Designing an antibody Fv against ribosomal protein bS16

The target is bacterial small ribosomal subunit protein bS16: MVKIRLKRMGKKRKPFYHVVVADARTARDGKIIDKVGTYDPMTTPSTINIDLEKVTTWIKNGAKPTETAKKLIDIAEKAGK

The starting Fv, numbered sequentially along each chain, is: VH: QVQLQESGPGLVKPSETLSLTCTVSGGSISSSVSYWGWIRQPPGKGLEWIGSIYYKGRTEYNPSLKSRVTISVDTSKNQFSLKMNSMTAADTAVYYCARLGRTVYIDAYTHTSPRFYYWGQGTLVTVSS VL: QSALTQPPSVSGAPGQRVAISCTGSSANIGPYNSVHWYQQLPRTAPKLLIYGSNERPSGVPDRFSGSQSGTSASLVITGLQPEDEADYFCQSEDRSLNALVFGTGTKVTVL

Modelled complex:
């Protein structure tokens, strides 16, 4: 049960996210398996950074992205064509 | 595991056309996120990117070689190919095929960071009479 | 083009630290032009060693690390081992040349 999800980083009132691969049974603040990107909602426009090679490999190996992670991945796939 | 294997002639006469094929196994060439590329290395020298192709046919070429290079893809055979016209002795090199991966960074603009994840073993092409 | 410059060689004894520089320009090294590194053992194909300035692919030992600052990048090998004797190349995208470019290459010798 491996998921691709957002992990909140950054300071109070300045959210910044890592896009991470983690075991679904691991606590939200627990150890991650891999980091596959970042998301900064505080910039104008928002900044998205996705390692498509890592993401594609993890999904092929059975990782399940959350709804929010999937939206970021889809945006990156369309933009990187 | 994705594997790549170059095939084609090891000897080409001056002024003739080099034709190489890369066979992809252990994965599909039709990945929506990957590009497929050719790189060469003259004996004892550095690496030179030749060009890359997206499986739907979109190409990018090294501008210094663009006038004589064509890269194509055959998804039904899980292969992509290189043709290079007007070969000279300076084109003698080991030719590699490779899979490119990328990181997409989006702010006001879109940026990528292409790199070569998986390489074939290479094939030596000698240009000689 | 010599878009990315590396020292021709570096050497160290087993267990030592060596560093390889990759010097470029604003056209090819910067916030949007990450540097990647390849190891080429004798008579073999290059192998991706570091990408995105500092990421290690699966299977690459943690004694290999990368960094990037300004228009330069560095590959560091700690705990140098005999099997690290190889050629090392940096690589990026050059927006001025509109090409993917490789560094001049560095031979690492283990003494």
């Amino acid at each position: 049960m491996v998921k691709i999800r957002l992990k909140r980083m950054g300071k109070k009132r300045k959210p910044f996210y890592h896009v991470v691969v983690a075991d679904a049974r691991t606590a939200r603040d627990g150890k991650i398996i891999d980091k596959v990107g970042t998301y900064d909602p505080m910039t104008t426009p928002s900044t998205i950074n996705i390692d498509l090679e890592k993401v594609t490999t993890w999904i092929k190996n059975g990782a399940k992205p959350t709804e929010t992670a999937k939206k970021l991945i889809d945006i990156a796939e369309k933009a990187g064509k | 595991q994705v594997q790549l294997q170059e095939s084609g002639p090891g000897l080409v006469k001056p002024s003739e056309t080099l034709s190489l094929t890369c066979t992809v196994s252990g994965g599909s060439i039709s990945s929506s996120v990957s590009y497929w590329g050719w790189i060469r290395q003259p004996p004892g020298k550095g690496l030179e990117w030749i060009g890359s192709i997206y499986y739907k046919g979109r190409t990018e070429y090294n501008p210094s070689l663009k006038s004589r290079v064509t890269i194509s893809v055959d998804t039904s055979k899980n292969q992509f190919s290189l043709k290079m016209n007007s070969m000279t002795a300076a084109d003698t090199a080991v030719y590699y095929c490779a899979r490119l991966g990328r990181t997409v960074y989006i702010d006001a603009y879109t940026h990528t960071s292409p790199r070569f994840y998986y390489w074939g073993q290479g094939t030596l092409v000698t240009v000689s009479s | 083009q010599s878009a990315l410059t590396q020292p021709p060689s570096v050497s160290g004894a087993p267990g030592q630290r060596v560093a390889i520089s990759c010097t470029g320009s604003s056209a090819n090294i910067g916030p949007y032009n990450s540097v990647h590194w390849y190891q080429q053992l004798p008579r073999t194909a290059p192998k991706l060693l570091i990408y995105g300035s500092n990421e290690r692919p699966s299977g690459v030992p943690d004694r290999f690390s990368g960094s990037q600052s300004g228009t330069s990048a560095s590959l560091v090998i700690t705990g140098l081992q005999p099997e690290d004797e190889a050629d090392y190349f940096c690589q990026s995208e050059d927006r001025s040349l509109n090409a993917l470019v490789f560094g001049t290459g560095t031979k690492v010798t283990v003494l």

All structures here are computer models, and the effects on binding are predicted from them rather than measured.

Round 1. Problem: What happens with heavy-chain T103V in CDR-H3 and light-chain Y51K in the framework? Solution: The pair ranks far lower than the starting design, which remains the running best. Heavy-chain Thr103 rests against target Asp51, and light-chain Tyr51 hydrogen bonds to it. The edits strip two hydroxyls from around this carboxylate, which may be the cost, but the variant cannot be placed reliably on the target.

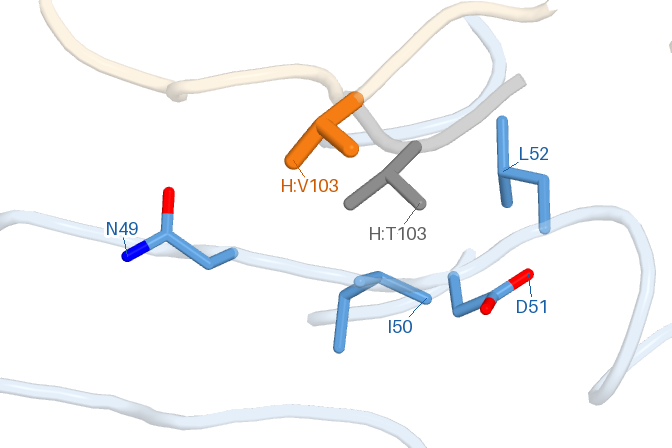
Heavy-chain T103V near target Asn49 to Leu52, with the old side chain gray, the new one orange and target residues blue. Throughout, dashed lines are the polar contacts of just the one model drawn; the text follows the consensus of the predictions, so the two can differ.

Round 2. Problem: How do heavy-chain V104I and R115K, both in CDR-H3, fare? Solution: They are predicted to be highly deleterious and are dropped. Heavy-chain Val104 pairs its backbone with target Ile50 and sits against Leu52, Ala76 and Gly80, while heavy-chain Arg115 forms a salt bridge with target Asp51. No dependable complex emerges afterward. Isoleucine may crowd a snug site, or lysine may lack the reach of arginine.

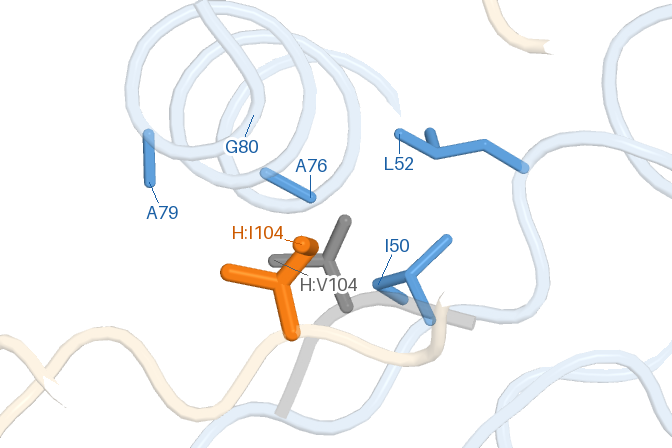
Heavy-chain V104I among target Ile50, Leu52, Ala76 and Gly80.

Round 3. Problem: What follows from heavy-chain R102K and I106E in CDR-H3? Solution: The variant ranks far lower and is discarded. In the running best, heavy-chain Arg102 hydrogen bonds to the backbone of target Leu52 and Gly80. Heavy-chain Ile106 pairs with the backbone of target Ile48 and contacts Ile48, Ile75 and Ala79. A charge on that nonpolar patch is a plausible culprit, although the edits are not separated and their new contacts are uncertain.

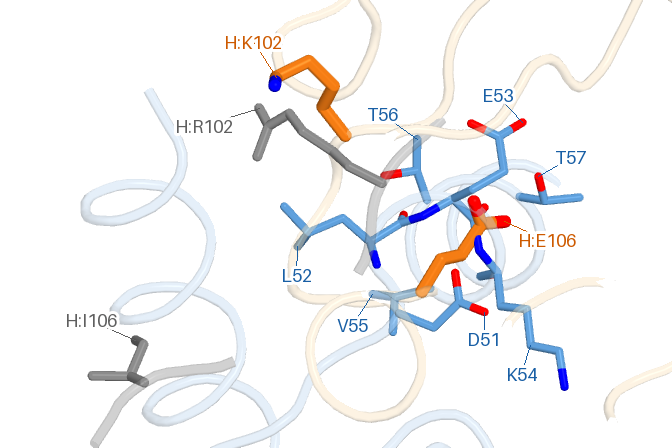
Heavy-chain R102K and I106E overlaid on the earlier pose, with target Asp51 to Thr57.

Round 4. Problem: Where do heavy-chain S31D in CDR-H1 and R102L in CDR-H3 leave the design? Solution: It ranks higher and becomes the running best. Heavy-chain Ser31 has no lasting partner, whereas Asp31 forms a salt bridge with target Lys60 on a helix. Heavy-chain Leu102 keeps the backbone bond to target Leu52, adds one to Glu53 and trades contact with Gly80 for Lys81. These gains apparently outweigh the lost packing of heavy-chain Ile106 against target Ile48, though neither edit can take sole credit.

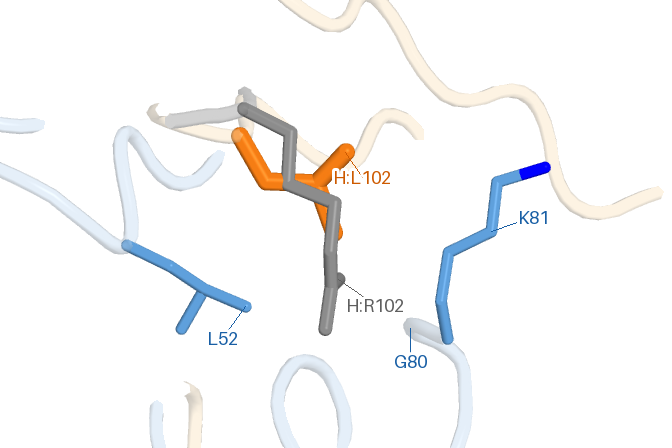
Heavy-chain R102L beside target Leu52, Gly80 and Lys81.

Round 5. Problem: What do heavy-chain R58W in CDR-H2 and A108Y in CDR-H3 do? Solution: They are predicted to be deleterious and are not kept. Heavy-chain Arg58 grazes target Lys81, while tryptophan finds no consistent partner. Heavy-chain Tyr108 lies against target Pro45, just as alanine does. The aromatic rings seem to add bulk without reaching anything new.

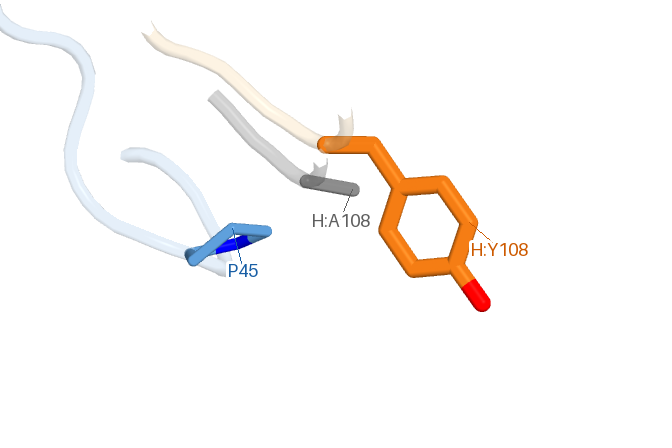
Heavy-chain A108Y next to target Pro45.

Round 6. Problem: What if CDR-H3 takes heavy-chain T103N and Y105N? Solution: This ranks far lower, so the running best stands. Heavy-chain Thr103 and Tyr105 lie against Asp51 and Asn49 on a target strand, and with two asparagines the model finds no convincing arrangement. Asparagine favors extended strands less than either original residue, so it may weaken the neighboring backbone pairing.

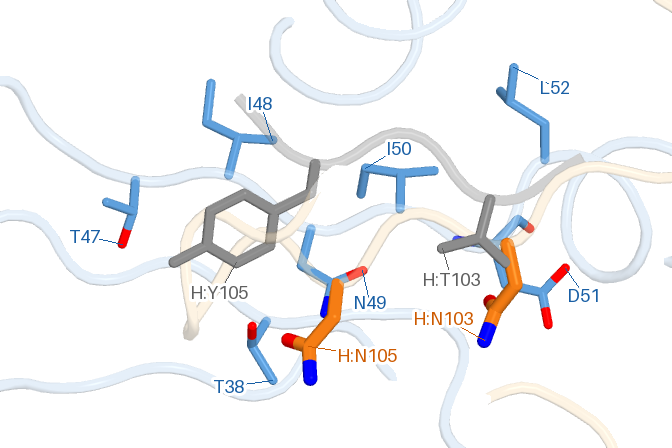
Heavy-chain T103N and Y105N overlaid on the earlier pose, along target Thr47 to Leu52.

Round 7. Problem: How does the design respond to heavy-chain D31Y in CDR-H1 and V104F in CDR-H3? Solution: The combination is predicted to be severely damaging and is set aside. Tyrosine cannot replace the salt bridge from heavy-chain Asp31 to target Lys60, and phenylalanine may be too large for valine's place against target Leu52 and Ala76. Either could matter, and the modelled complex is too uncertain to tell.

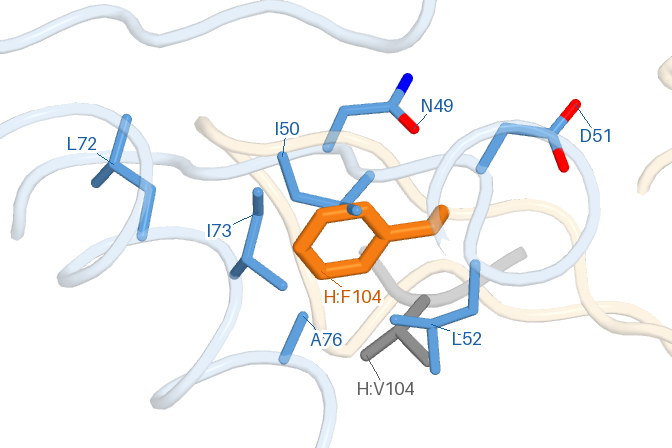
Heavy-chain V104F overlaid on the earlier pose, near target Ile50, Leu52, Leu72 and Ala76.

Round 8. Problem: What comes of heavy-chain Y118F in CDR-H3 and light-chain E55Y in CDR-L2? Solution: They rank far lower and are dropped. Beforehand, heavy-chain Tyr118 only brushes target Glu53, and light-chain Glu55 only brushes target Lys54. The phenylalanine has no regular contact, while light-chain Tyr55 meets target Phe16 and hydrogen bonds to Asp40. The Fv shifts and gains other contacts, but heavy-chain Leu102 and Val104 lose their backbone bonds to target Leu52 and Ile50. The new contacts appear to be a poor exchange for that pairing.

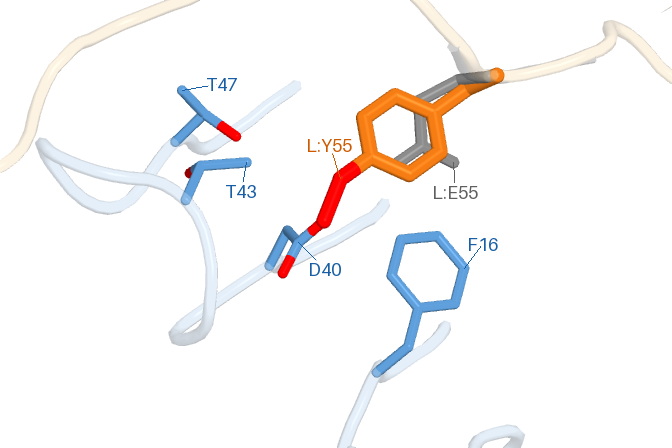
Light-chain E55Y near target Phe16 and Asp40, with the old binder overlaid on the new pose.

Round 9. Problem: How do heavy-chain R99L and I106L in CDR-H3 compare with the running best? Solution: They rank far lower, and neither is carried forward. Leucine cannot reproduce the salt bridge from heavy-chain Arg99 to target Glu53. At heavy-chain position 106, its different branching may fit less well against target Ile75 and Ala79. Without a trustworthy structure, the cause stays open.

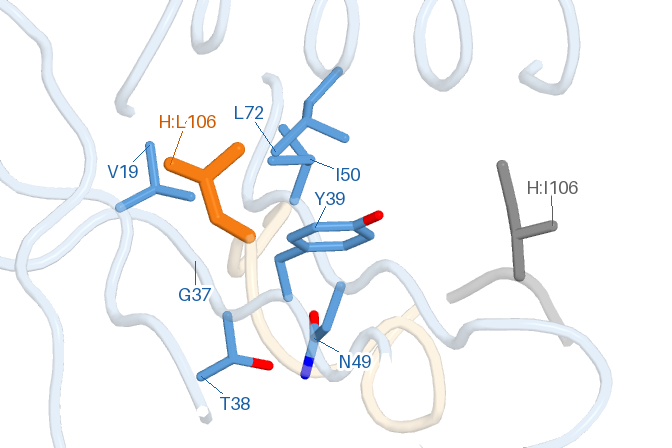
Heavy-chain I106L overlaid on the earlier pose, near target Tyr39, Ile50 and Leu72.

Round 10. Problem: What does heavy-chain Y117D in CDR-H3 do alone? Solution: It is predicted to be strongly deleterious and is discarded. Heavy-chain Tyr117 leans on target Glu53, so aspartate would bring two negative charges together. Repulsion and lost packing are reasonable inferences, although the variant settles into no clear binding mode.

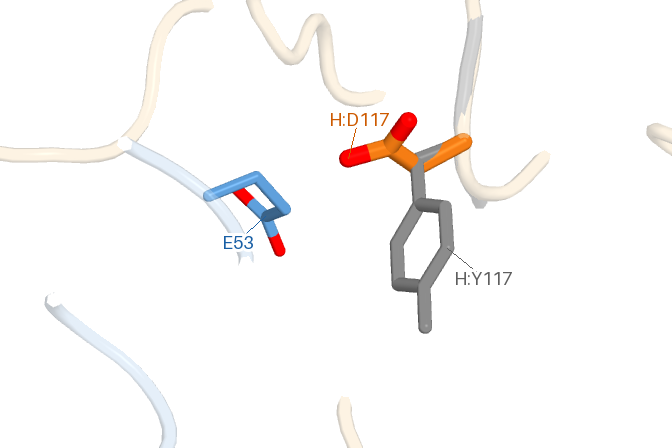
Heavy-chain Y117D overlaid on the earlier pose, beside target Glu53.

Round 11. Problem: What does heavy-chain Y117L do at the same site? Solution: It is predicted to be beneficial and joins the running best. Leucine still rests on target Glu53, while light-chain Tyr51 loses a hydrogen bond to target Lys54. The contacts do not explain the gain, but a smaller, uncharged side chain may fit the glutamate's carbon stem better.

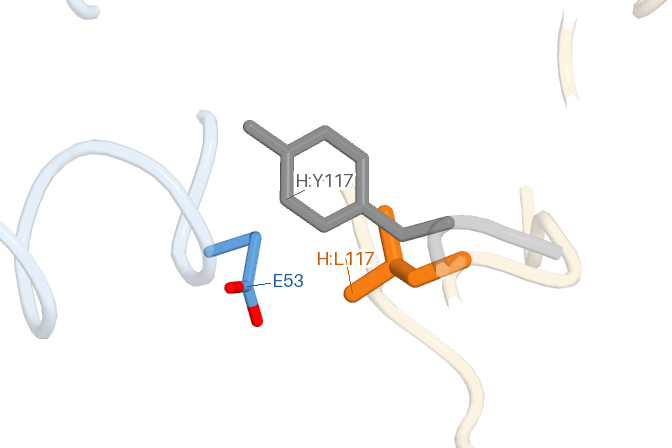
Heavy-chain Y117L beside target Glu53.

Round 12. Problem: What happens with heavy-chain Y105I and D107S in CDR-H3? Solution: The pair ranks higher, and both edits are kept. Heavy-chain Ile105 retains the contact with target Asn49, and its beta-branched shape may suit strand pairing. Heavy-chain Asp107 only skims target Pro45 to Thr47, whereas Ser107 hydrogen bonds to target Thr47 and the Pro45 backbone. Light-chain Tyr51 also regains its bond to target Lys54. The share due to each edit is unknown.

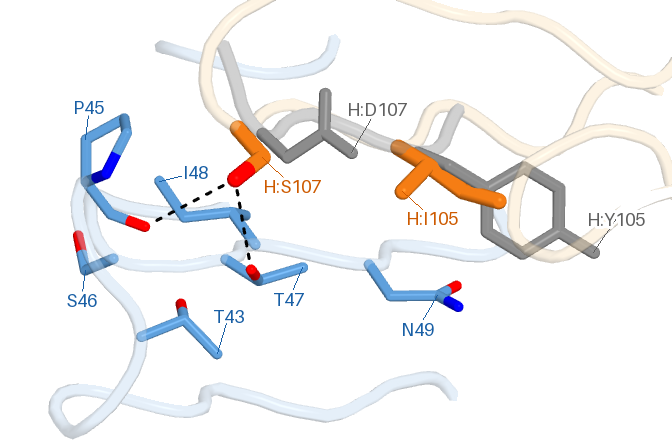
Heavy-chain Y105I and D107S along target Pro45 to Asn49.

Round 13. Problem: How does heavy-chain T110I in CDR-H3 fare? Solution: It is predicted to be neutral, and the running best keeps threonine. Both side chains touch target Ala79, so the extra nonpolar surface seems to find little more to cover.

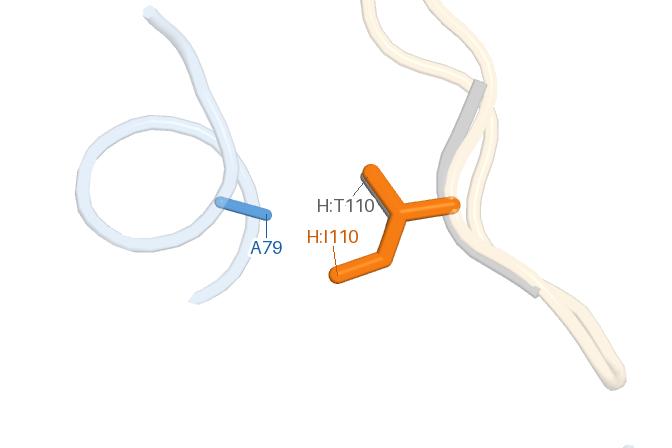
Heavy-chain T110I next to target Ala79.

Round 14. Problem: What follows from heavy-chain R99Y in CDR-H3? Solution: The edit is predicted to be tolerated, ranking about the same, and is not adopted. The salt bridge to target Glu53 gives way to a hydrogen bond and packing from tyrosine. Heavy-chain Arg115 picks up a salt bridge to that same glutamate, which may compensate.

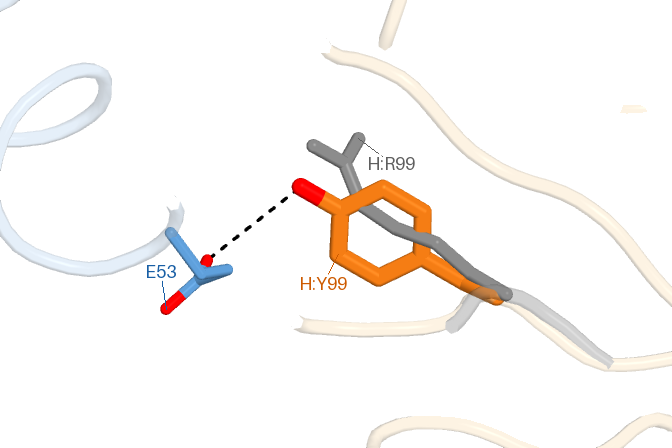
Heavy-chain R99Y beside target Glu53.

Round 15. Problem: Where do heavy-chain R99K and V104Y in CDR-H3 leave the design? Solution: It ranks far lower, and the running best is unchanged. Neither new residue holds on to the target, so the links to target Glu53, Ile50, Leu52 and Ala76 at these positions disappear. The Fv moves, heavy-chain Asp31 and Arg115 lose their salt bridges, and heavy-chain Leu102 loses its backbone bond to target Leu52. Crowding at heavy-chain position 104 would fit rounds 2 and 7 too, though no round isolates it.

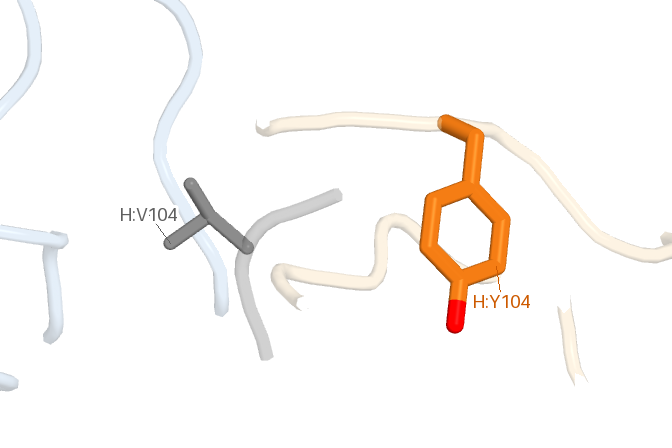
Heavy-chain V104Y, with the old binder overlaid on the new pose.

The overall best design comes from round 12, carries heavy-chain S31D, R102L, Y105I, D107S and Y117L, and ranks far higher than the start, with a confidently modelled interface: VH: QVQLQESGPGLVKPSETLSLTCTVSGGSISDSVSYWGWIRQPPGKGLEWIGSIYYKGRTEYNPSLKSRVTISVDTSKNQFSLKMNSMTAADTAVYYCARLGLTVIISAYTHTSPRFLYWGQGTLVTVSS VL: QSALTQPPSVSGAPGQRVAISCTGSSANIGPYNSVHWYQQLPRTAPKLLIYGSNERPSGVPDRFSGSQSGTSASLVITGLQPEDEADYFCQSEDRSLNALVFGTGTKVTVL

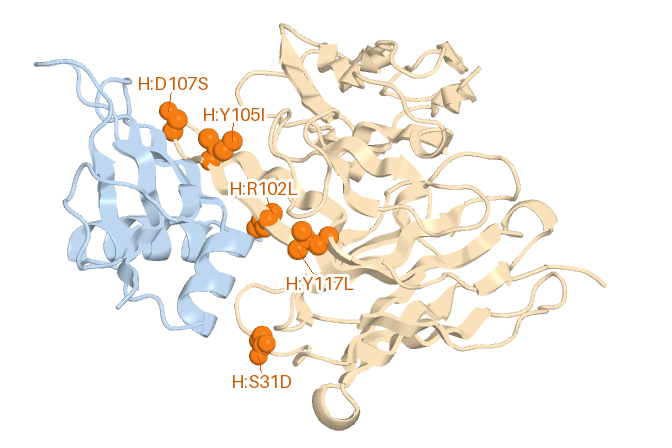
The final complex, with the target pale blue, the binder pale orange and side chains that differ from the start as orange spheres.

The predictions favor a CDR-H3 that runs along target Ile48 to Glu53, held by backbone hydrogen bonds from heavy-chain Leu102, Val104 and Ile106. Compact, beta-branched side chains appear to suit heavy-chain positions 103 to 106, with Val104 against target Leu52 and Ala76, and Ile106 against target Ile75 and Ala79. A small hydroxyl at heavy-chain position 107 extends the hydrogen bonding to target Pro45 and Thr47.

Around this core, the favored design matches charges. Heavy-chain Asp31 meets target Lys60, heavy-chain Arg115 meets target Asp51, and heavy-chain Glu60 and light-chain Glu93 share target Lys81. Target Glu53 accepts arginine or tyrosine at heavy-chain position 99 and prefers leucine among the residues tried at 117.

The predictions argue most directly against aspartate at heavy-chain position 117. On the weaker evidence of paired edits, they also disfavor enlarging heavy-chain Val104, charging or reshaping Ile106, placing asparagines along the paired strand, and gaining outlying contacts at the expense of backbone pairing.